User: A tyrosine on one strand of this target, a putative peroxidase from Pseudomonadota, has a stretch of a 74-residue minibinder's helix lying against it.

Target sequence: MAVIKDGVDAGGSYVFVQRWEHNLKQLNRMSVHDQEMMIGRTKEANEEIDGDERPETSHLTRVDLKEDGKGLKIVRQSLPYGTASGTHGLYFCAYCARLHNIEQQLLSMFGDTDGKRDAMLRFTKPVTGGYYFAPSLDNLMAL

Starting binder: DRVWKLAKKVAKIMPGMSLDEKGIVAAFLFAYFIQENDDDDDEDDEVKRKKYKKLTRFLRKLLGGDDDGEFYSF

Folding the sequences together gives this model.
């Protein structure tokens, strides 16, 4: 759930925006199988690979987090980008009512929870990023 | 709807923005779209995904993104 339900910040959302730059040459050297194990999905059908059939470093495993038996959910609306200069990448965009959920997924991806890093770091790197708060549009306009 | 009107106005000035500014502005447009559409808690996930798809496609074109990148999106 991306929208805060209660309190003075009701209707707002925490937003994390991070620009990633892809090394497409490195990615293209990987076999299809290795790409699938890196992501945790099949390439042709884009279907989730079962957790016992994918490595602990696969992206889906790194972000499939639970606390007290409950999933740590975020809304992801990542946006691919490309420039005329040949830079390619992704704006990682995450939205949640709880900043904690976003923070825990980033910690897992970078190895800060268990020392194991997300396999996607083999071909992509974060170059900029920040946390933001988006008030509801109504509250923003009422200022 | 008002988020789409805002998105169209922002698209006119987006070419003058830096690459990082473009990402931040696009993310905020998405935040407002989510907020405006999250009040319909009775909608199923399929309808919500279709709502996001149109805005995602619009923004992806503005950012020069390739549709082939969905497998690598995280």
């Amino acid at each position: 759930m991306a929208v805060i339900k209660d309190g003075v910040d009701a209707g707002g959302s925490y937003v994390f925006v991070q620009r990633w730059e892809h090394n497409l040459k490195q990615l293209n050297r990987m076999s299809v199988h290795d790409q699938e194990m890196m992501i945790g999905r099949t390439k042709e059908a884009n279907e989730e690979i079962d957790g016992d059939e994918r490595p602990e470093t696969s992206h889906l495993t790194r972000v499939d987090l639970k606390e007290d038996g409950k999933g740590l959910k975020i809304v992801r609306q990542s946006l691919p980008y490309g420039t005329a200069s040949g830079t390619h990448g992704l704006y990682f965009c995450a939205y949640c009512a709880r900043l904690h959920n976003i923070e825990q997924q980033l910690l897992s991806m970078f190895g800060d929870t268990d020392g194991k890093r997300d396999a996607m770091l083999r071909f992509t790197k974060p170059v900029t990023g920040g946390y933001y708060f988006a008030p509801s549009l109504d509250n923003l306009m009422a200022l | 709807d008002r988020v789409w009107k805002l998105a169209k106005k922002v698209a006119k000035i987006m070419p003058g923005m830096s690459l990082d500014e473009k990402g931040i502005v696009a993310a905020f447009l998405f935040a407002y779209f989510i907020q405006e559409n999250d009040d319909d808690d009775d909608e199923d996930d399929e309808v919500k995904r279709k709502k996001y798809k149109k805005l995602t496609r619009f923004l992806r074109k503005l950012l020069g993104g390739d549709d082939d990148g969905e497998f690598y999106s995280f």

How do the two fit together?

Expert: All structures and binding effects here are computed, and none is measured. That tyrosine is the target's Tyr95, met by Ala27, Phe30, Ala31 and Ile34 of the binder's second helix. The third helix runs along target Gln77 to Gly82, and the binder's aromatic tail reaches a hydrophobic patch around target Trp20 and Phe92. Each variant is compared with the parent sequence, the best design up to that point.

User: What does L19G+A27Q+S73I do?

Expert: It ranks far worse, with no reliable pose. In the parent, binder Leu19 rests on target Tyr81 and Tyr91, and binder Ala27 sits against target Val17 and Cys93. Glycine removes packing and glutamine may crowd the strands, but neither effect can be separated from S73I.

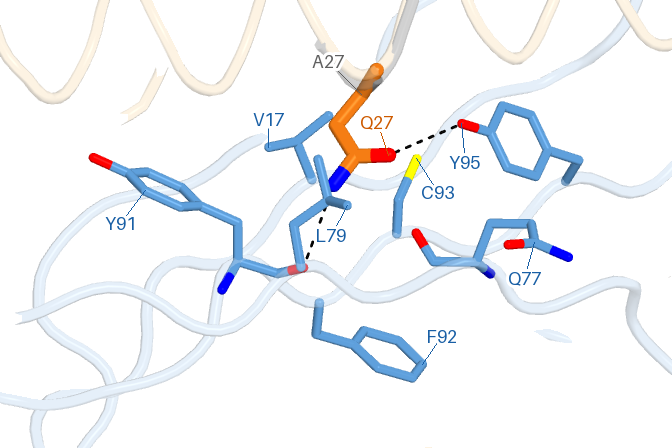
A27Q near target Val17, Cys93 and Tyr95, with the old side chain gray, the new one orange and target residues blue. In every panel, a dashed line is a polar contact in that particular model; the discussion ignores those that don't recur across predictions.

User: And Y52V+R60F+S73F?

Expert: Predicted affinity decreases. Binder positions 52 and 60 keep their partners, and Phe73 gains target Leu27, Ile39 and Phe123. However, binder Leu19 leaves target Thr83 and binder Leu63 leaves target Tyr81, so the new ring may come at the cost of fit elsewhere.

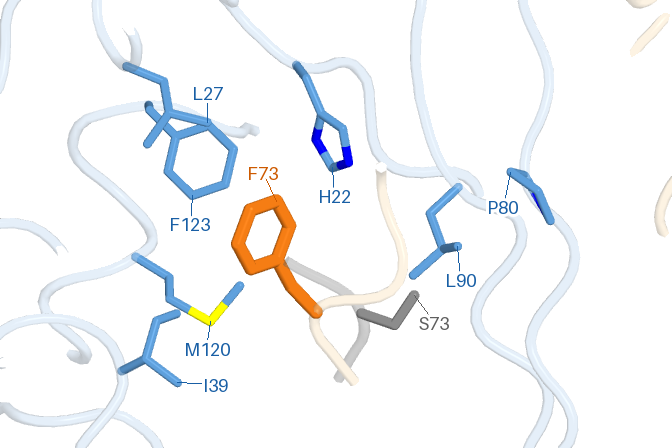
S73F with target Leu27, Ile39 and Phe123.

User: What about Q35S alone?

Expert: The ranking is about the same, so the parent stays. Binder Gln35 hydrogen-bonds to target Ser13 and the backbones of Gly11 and Ala134. The shorter serine keeps only the Gly11 bond, though new contacts from binder Asp39 to target Ala2 and Lys5 may compensate.

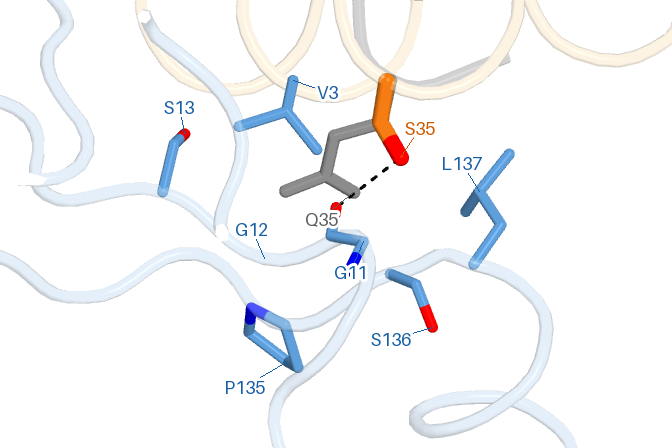
Q35S beside target Gly11, Gly12 and Ser13.

User: How does F30I fare?

Expert: The modelled interaction gets stronger, and this becomes the parent sequence. Binder Ile30 keeps the ring's contacts with target Gln77 and Tyr95 and adds Leu79. An aliphatic side chain may settle between these residues more easily than a rigid ring.

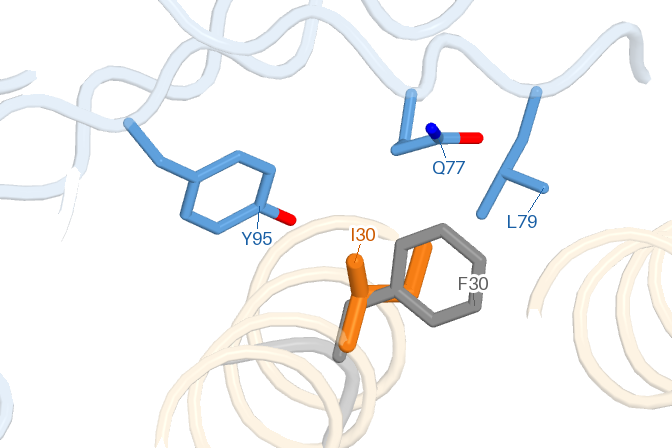
F30I among target Gln77, Leu79 and Tyr95.

User: What happens with A27Y+Q35V+D66E?

Expert: This variant ranks far worse and yields no trustworthy pose. Tyrosine probably needs more room than binder Ala27 has against the target strands, and valine cannot make the side-chain hydrogen bonds of binder Gln35. Binder Asp66 only grazes the target, but the blame cannot be apportioned.

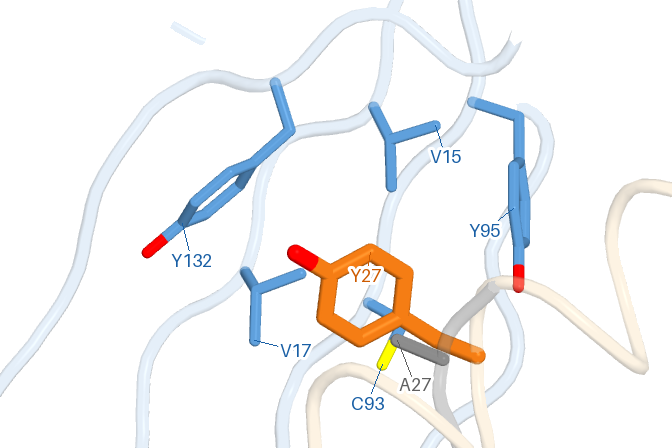
A27Y near target Val17, Cys93 and Tyr95.

User: And L63F by itself?

Expert: The modelled interaction gets weaker. Like leucine, binder Phe63 touches target Leu79, Tyr81 and Tyr91, but neighboring Gly64 loses its backbone hydrogen bond to target Gly82. The ring may nudge the helix end out of place, though the contacts offer only a thin explanation.

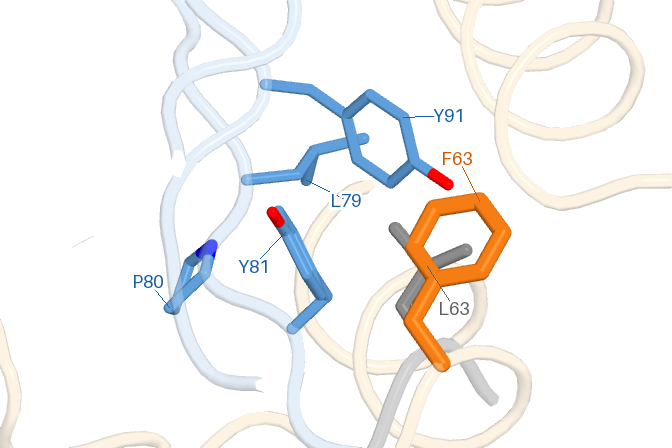
L63F against target Leu79, Tyr81 and Tyr91.

User: What about F28W+E36D+L63F?

Expert: Predicted affinity decreases sharply. Binder Phe28 lies across target Tyr132, Phe133 and Ala134, whereas tryptophan only brushes Ala134, suggesting that it is too large to seat there. Binder Asp36 makes no lasting contact, and both backbone bonds to target Gly82 disappear. L63F is already unfavorable alone, so F28W's share is uncertain.

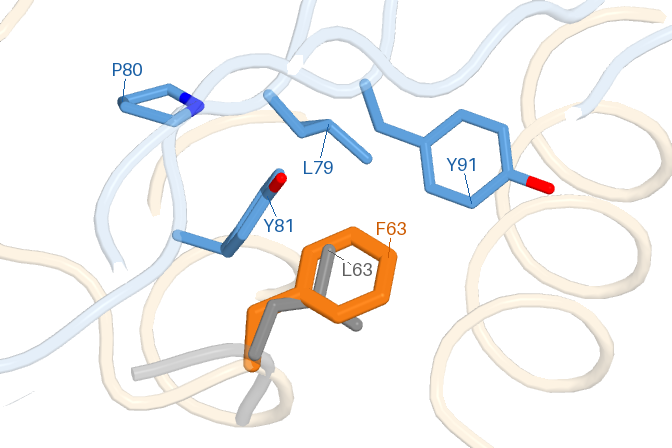
L63F with target Leu79, Pro80, Tyr81 and Tyr91.

User: What does I30M do?

Expert: Predicted affinity is essentially unchanged, and isoleucine stays. Binder Met30 holds target Gln77 and Tyr95 but not Leu79. That contact therefore seems dispensable, and the earlier gain may owe more to replacing the ring with an aliphatic chain.

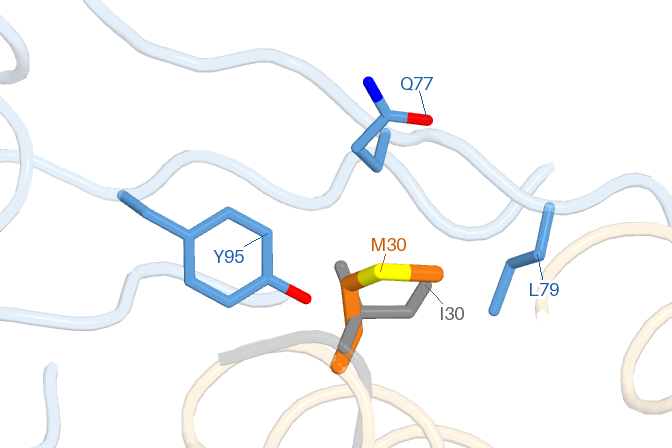
I30M beside target Gln77, Leu79 and Tyr95.

User: How about D39R+T56V+R60M?

Expert: Predicted affinity increases, and all three substitutions are carried forward. Binder position 39 trades contact with target Val3 for a salt bridge to Asp138. Binder Val56 shifts from target Leu79 to Gln77, while binder Met60 covers Leu79 as well as Pro80. Charge pairing and a more nonpolar helix face could both contribute.

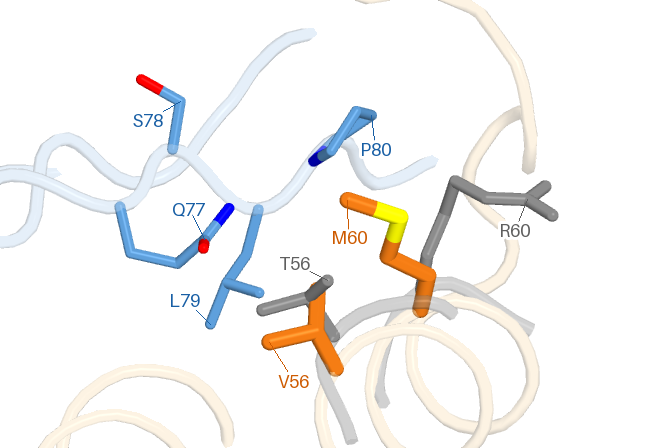
R60M and T56V along target Gln77, Ser78, Leu79 and Pro80.

User: And A26F+D38E+F74L?

Expert: It ranks about level with the parent, which is retained. Binder Phe26 gains packing on target Leu79, while binder Glu38 lacks aspartate's salt bridge to target Lys5. Binder Leu74 gives up target Met109 and Thr124 but adds backbone bonds to His59 and Arg76. Gains and losses may cancel.

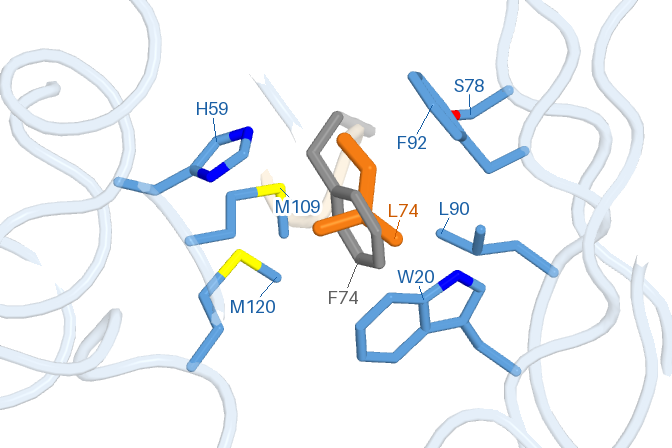
F74L among target Trp20, His59, Leu90, Phe92 and Met120.

User: What comes of D38R+R39G+G64Y?

Expert: The variant ranks worse. Binder Arg38 cannot pair with the like-charged target Lys5, and binder Gly39 has no side chain to reach target Asp138. With tyrosine at binder position 64, both backbone bonds to target Gly82 go as well. Any of these losses could matter.

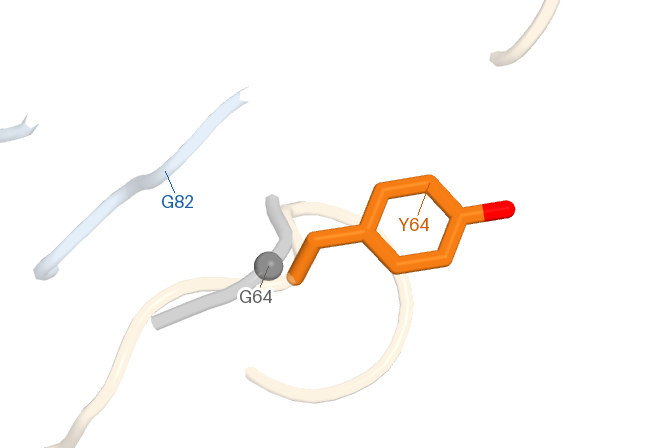
G64Y next to target Gly82.

User: What about Y32F+K50R+F74L?

Expert: This ranks better and becomes the parent sequence. Binder Phe32 keeps target Leu137 and Leu140 but loses Ala134, and binder position 50 stays off the interface. Binder Leu74 retains most of the phenylalanine's partners, while Tyr72 regains target Phe123. Dropping a hydroxyl beside two leucines may help, but the contacts do not clearly explain the gain.

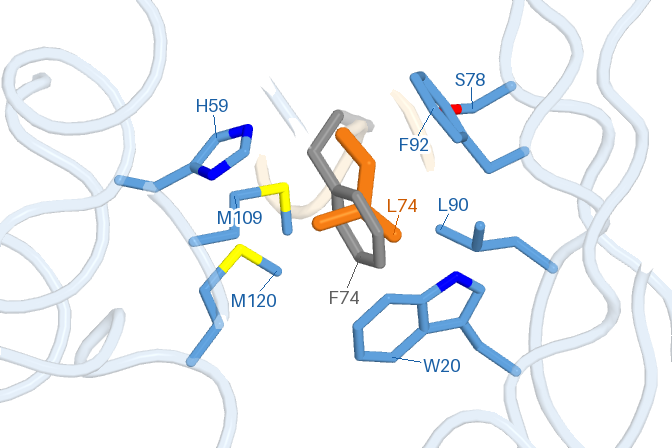
F74L with target Trp20, His59, Ser78, Leu90 and Phe92.

User: How does Q35N+V56S+L63F compare?

Expert: The modelled interaction gets much weaker. Binder Asn35 keeps the bond to target Gly11 but not those to Ser13 and Ala134, and binder Ser56 only skims target Gln77. Binder Gly64 again loses target Gly82. Since serine at 35 is tolerated despite losing the same bonds, those alone are unlikely to explain the drop.

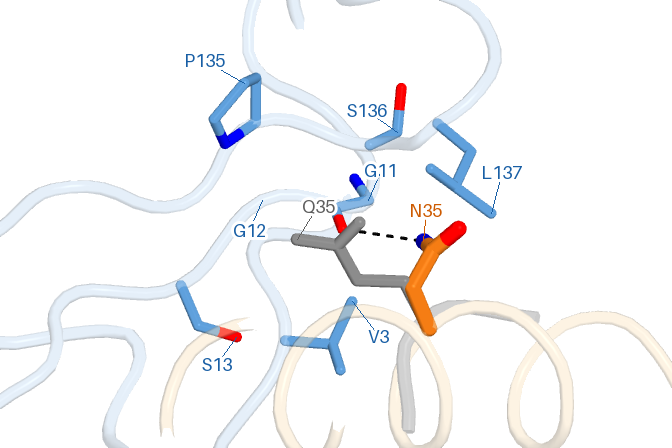
Q35N near target Gly11, Ser13 and Ser136.

User: And A27L+R39F+V56Y?

Expert: Predicted affinity decreases steeply. Binder Leu27 adds target Leu79 to alanine's contacts, and binder Tyr56 bonds to the backbone of target Ser78. However, binder Phe39 forfeits the salt bridge to target Asp138, binder Phe28 leaves target Phe133, and binder Met60 leaves target Leu79. The extra bulk may be prying the helices from their seats.

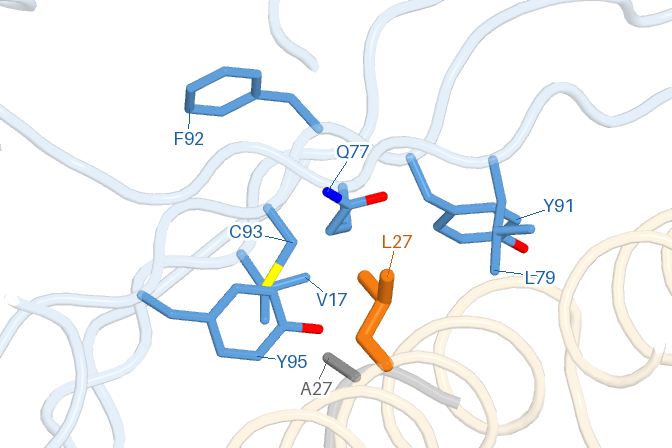
A27L against target Val17, Leu79, Cys93 and Tyr95.

User: What does R2T+G65R+L74Y do?

Expert: It ranks worse. Binder Thr2 loses arginine's salt bridge to target Asp138, and binder Tyr74 makes no stable contact, perhaps because its hydroxyl suits the hydrophobic patch poorly. The backbone bonds to target Gly82 also vanish, just ahead of binder Arg65. No substitution is isolated as the cause.

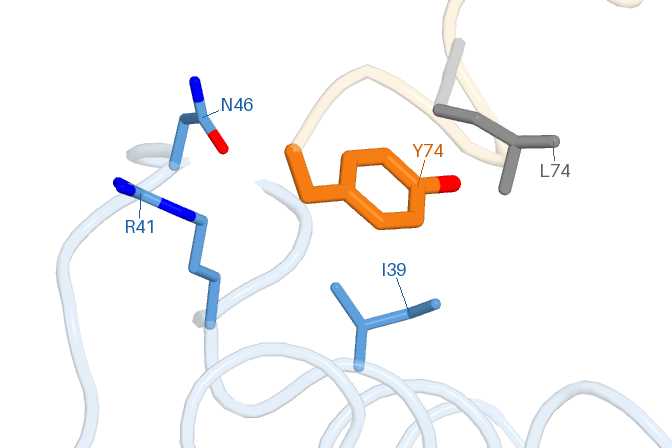
L74Y, with the old binder laid onto the new pose, near target Ile39, Arg41 and Asn46.

User: What about R39K+D66V+Y72W?

Expert: The modelled interaction holds steady, and the parent is kept. Binder Lys39 preserves the salt bridge to target Asp138, and binder position 66 remains peripheral. Binder Trp72 exchanges tyrosine's hydrogen bonds to target Gln35 and Lys43 for broader packing that includes Met38 and Ile39, apparently an even trade.

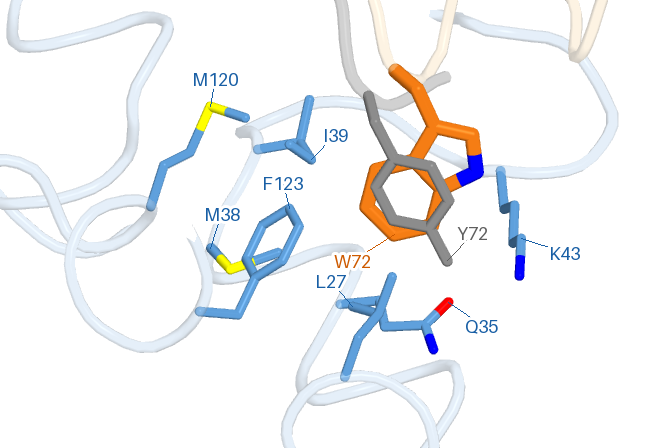
Y72W among target Leu27, Gln35, Met38, Ile39, Lys43 and Phe123.

User: And K22Y+Q35N+R39K?

Expert: The variant ranks far worse, and its pose is too uncertain to interpret. Lysine at binder position 39 is tolerated in the previous variant, so suspicion falls on the other two substitutions. Tyrosine adds bulk where binder Lys22 only grazes target Tyr91, and asparagine shortens binder Gln35.

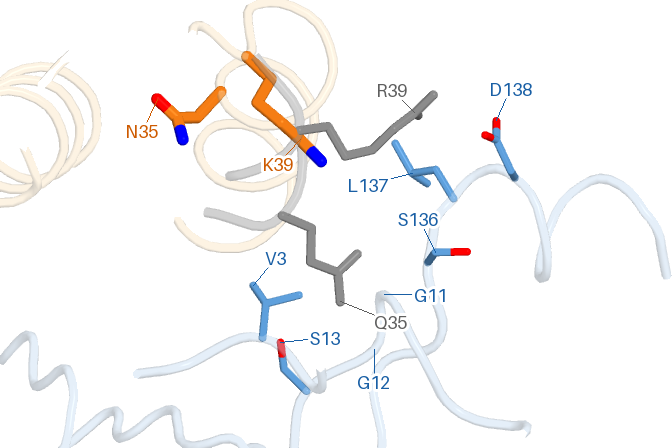
Q35N and R39K, with the variant laid onto the earlier design's pose, near target Gly11, Ser13 and Asp138.

User: How does M60R+Y72F+L74F fare?

Expert: Predicted affinity decreases. Binder Arg60 touches target Pro80 but no longer Leu79. Binder Phe72 gains target Met38 and Ile39 but cannot hydrogen-bond to Gln35 and Lys43, while binder Phe74 recovers target Met109. The added packing seemingly fails to offset the losses.

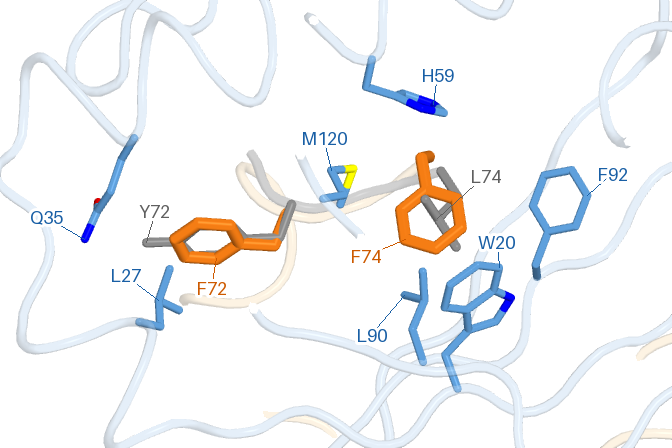
L74F and Y72F with target Trp20, Leu27, Gln35, His59 and Phe92.

User: What about E70K?

Expert: The ranking hardly moves, and glutamate stays. Either side chain at binder position 70 just brushes target Asn46, so the charge reversal probably goes unnoticed for lack of a close partner.

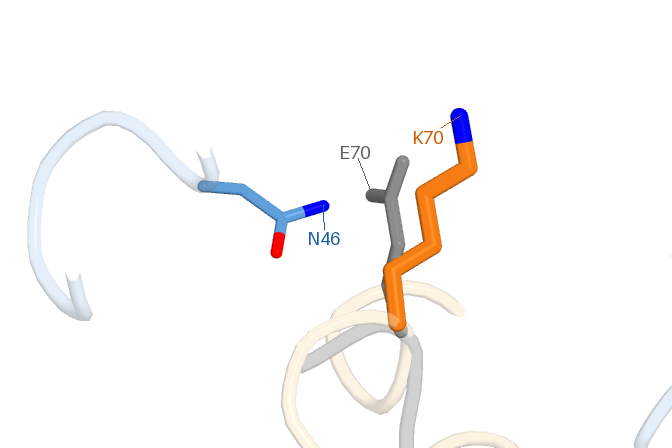
E70K beside target Asn46.

User: Which design is best overall, and what does this target want?

Expert: The best carries F30I+Y32F+D39R+K50R+T56V+R60M+F74L. It ranks far better than the start, and its predicted interface is confident.

Final binder: DRVWKLAKKVAKIMPGMSLDEKGIVAAFLIAFFIQENDRDDDEDDEVKRRKYKKLVRFLMKLLGGDDDGEFYSL

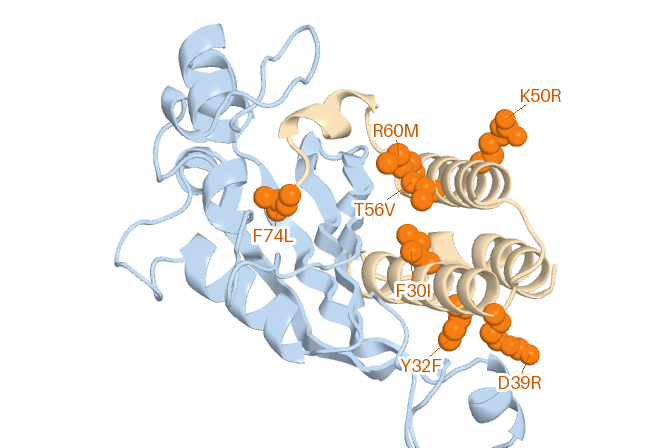
The final complex, with the target pale blue, the binder pale orange and side chains that differ from the start as orange spheres.

The predictions favor a closely fitted, nonpolar second helix on the target's strands: binder Leu19 by target Tyr81, a small Ala27 by Val17 and Cys93, Phe28 on Tyr132 to Ala134, and isoleucine or methionine at 30 beside Tyr95. On the third helix, they favor binder Val56, Met60 and Leu63 along target Gln77 to Tyr81, followed by Gly64 at target Gly82.

At the edge, the favored designs place binder Phe32 on target Leu137 and Leu140, and positive side chains at binder positions 2 and 39 near target Asp138. Binder position 35 accepts glutamine or serine. In the tail, the predictions favor binder Phe71 on the target's Gln35 to Lys43 stretch, tyrosine or tryptophan at 72, and leucine or phenylalanine at 74 by target Trp20 and Phe92.

Phenylalanine at binder position 63 is disfavored even alone. Larger residues at 27, tryptophan at 28, asparagine at 35 and tyrosine at 64 or 74 also look best avoided, although that evidence, like much of the rest, comes from combined substitutions.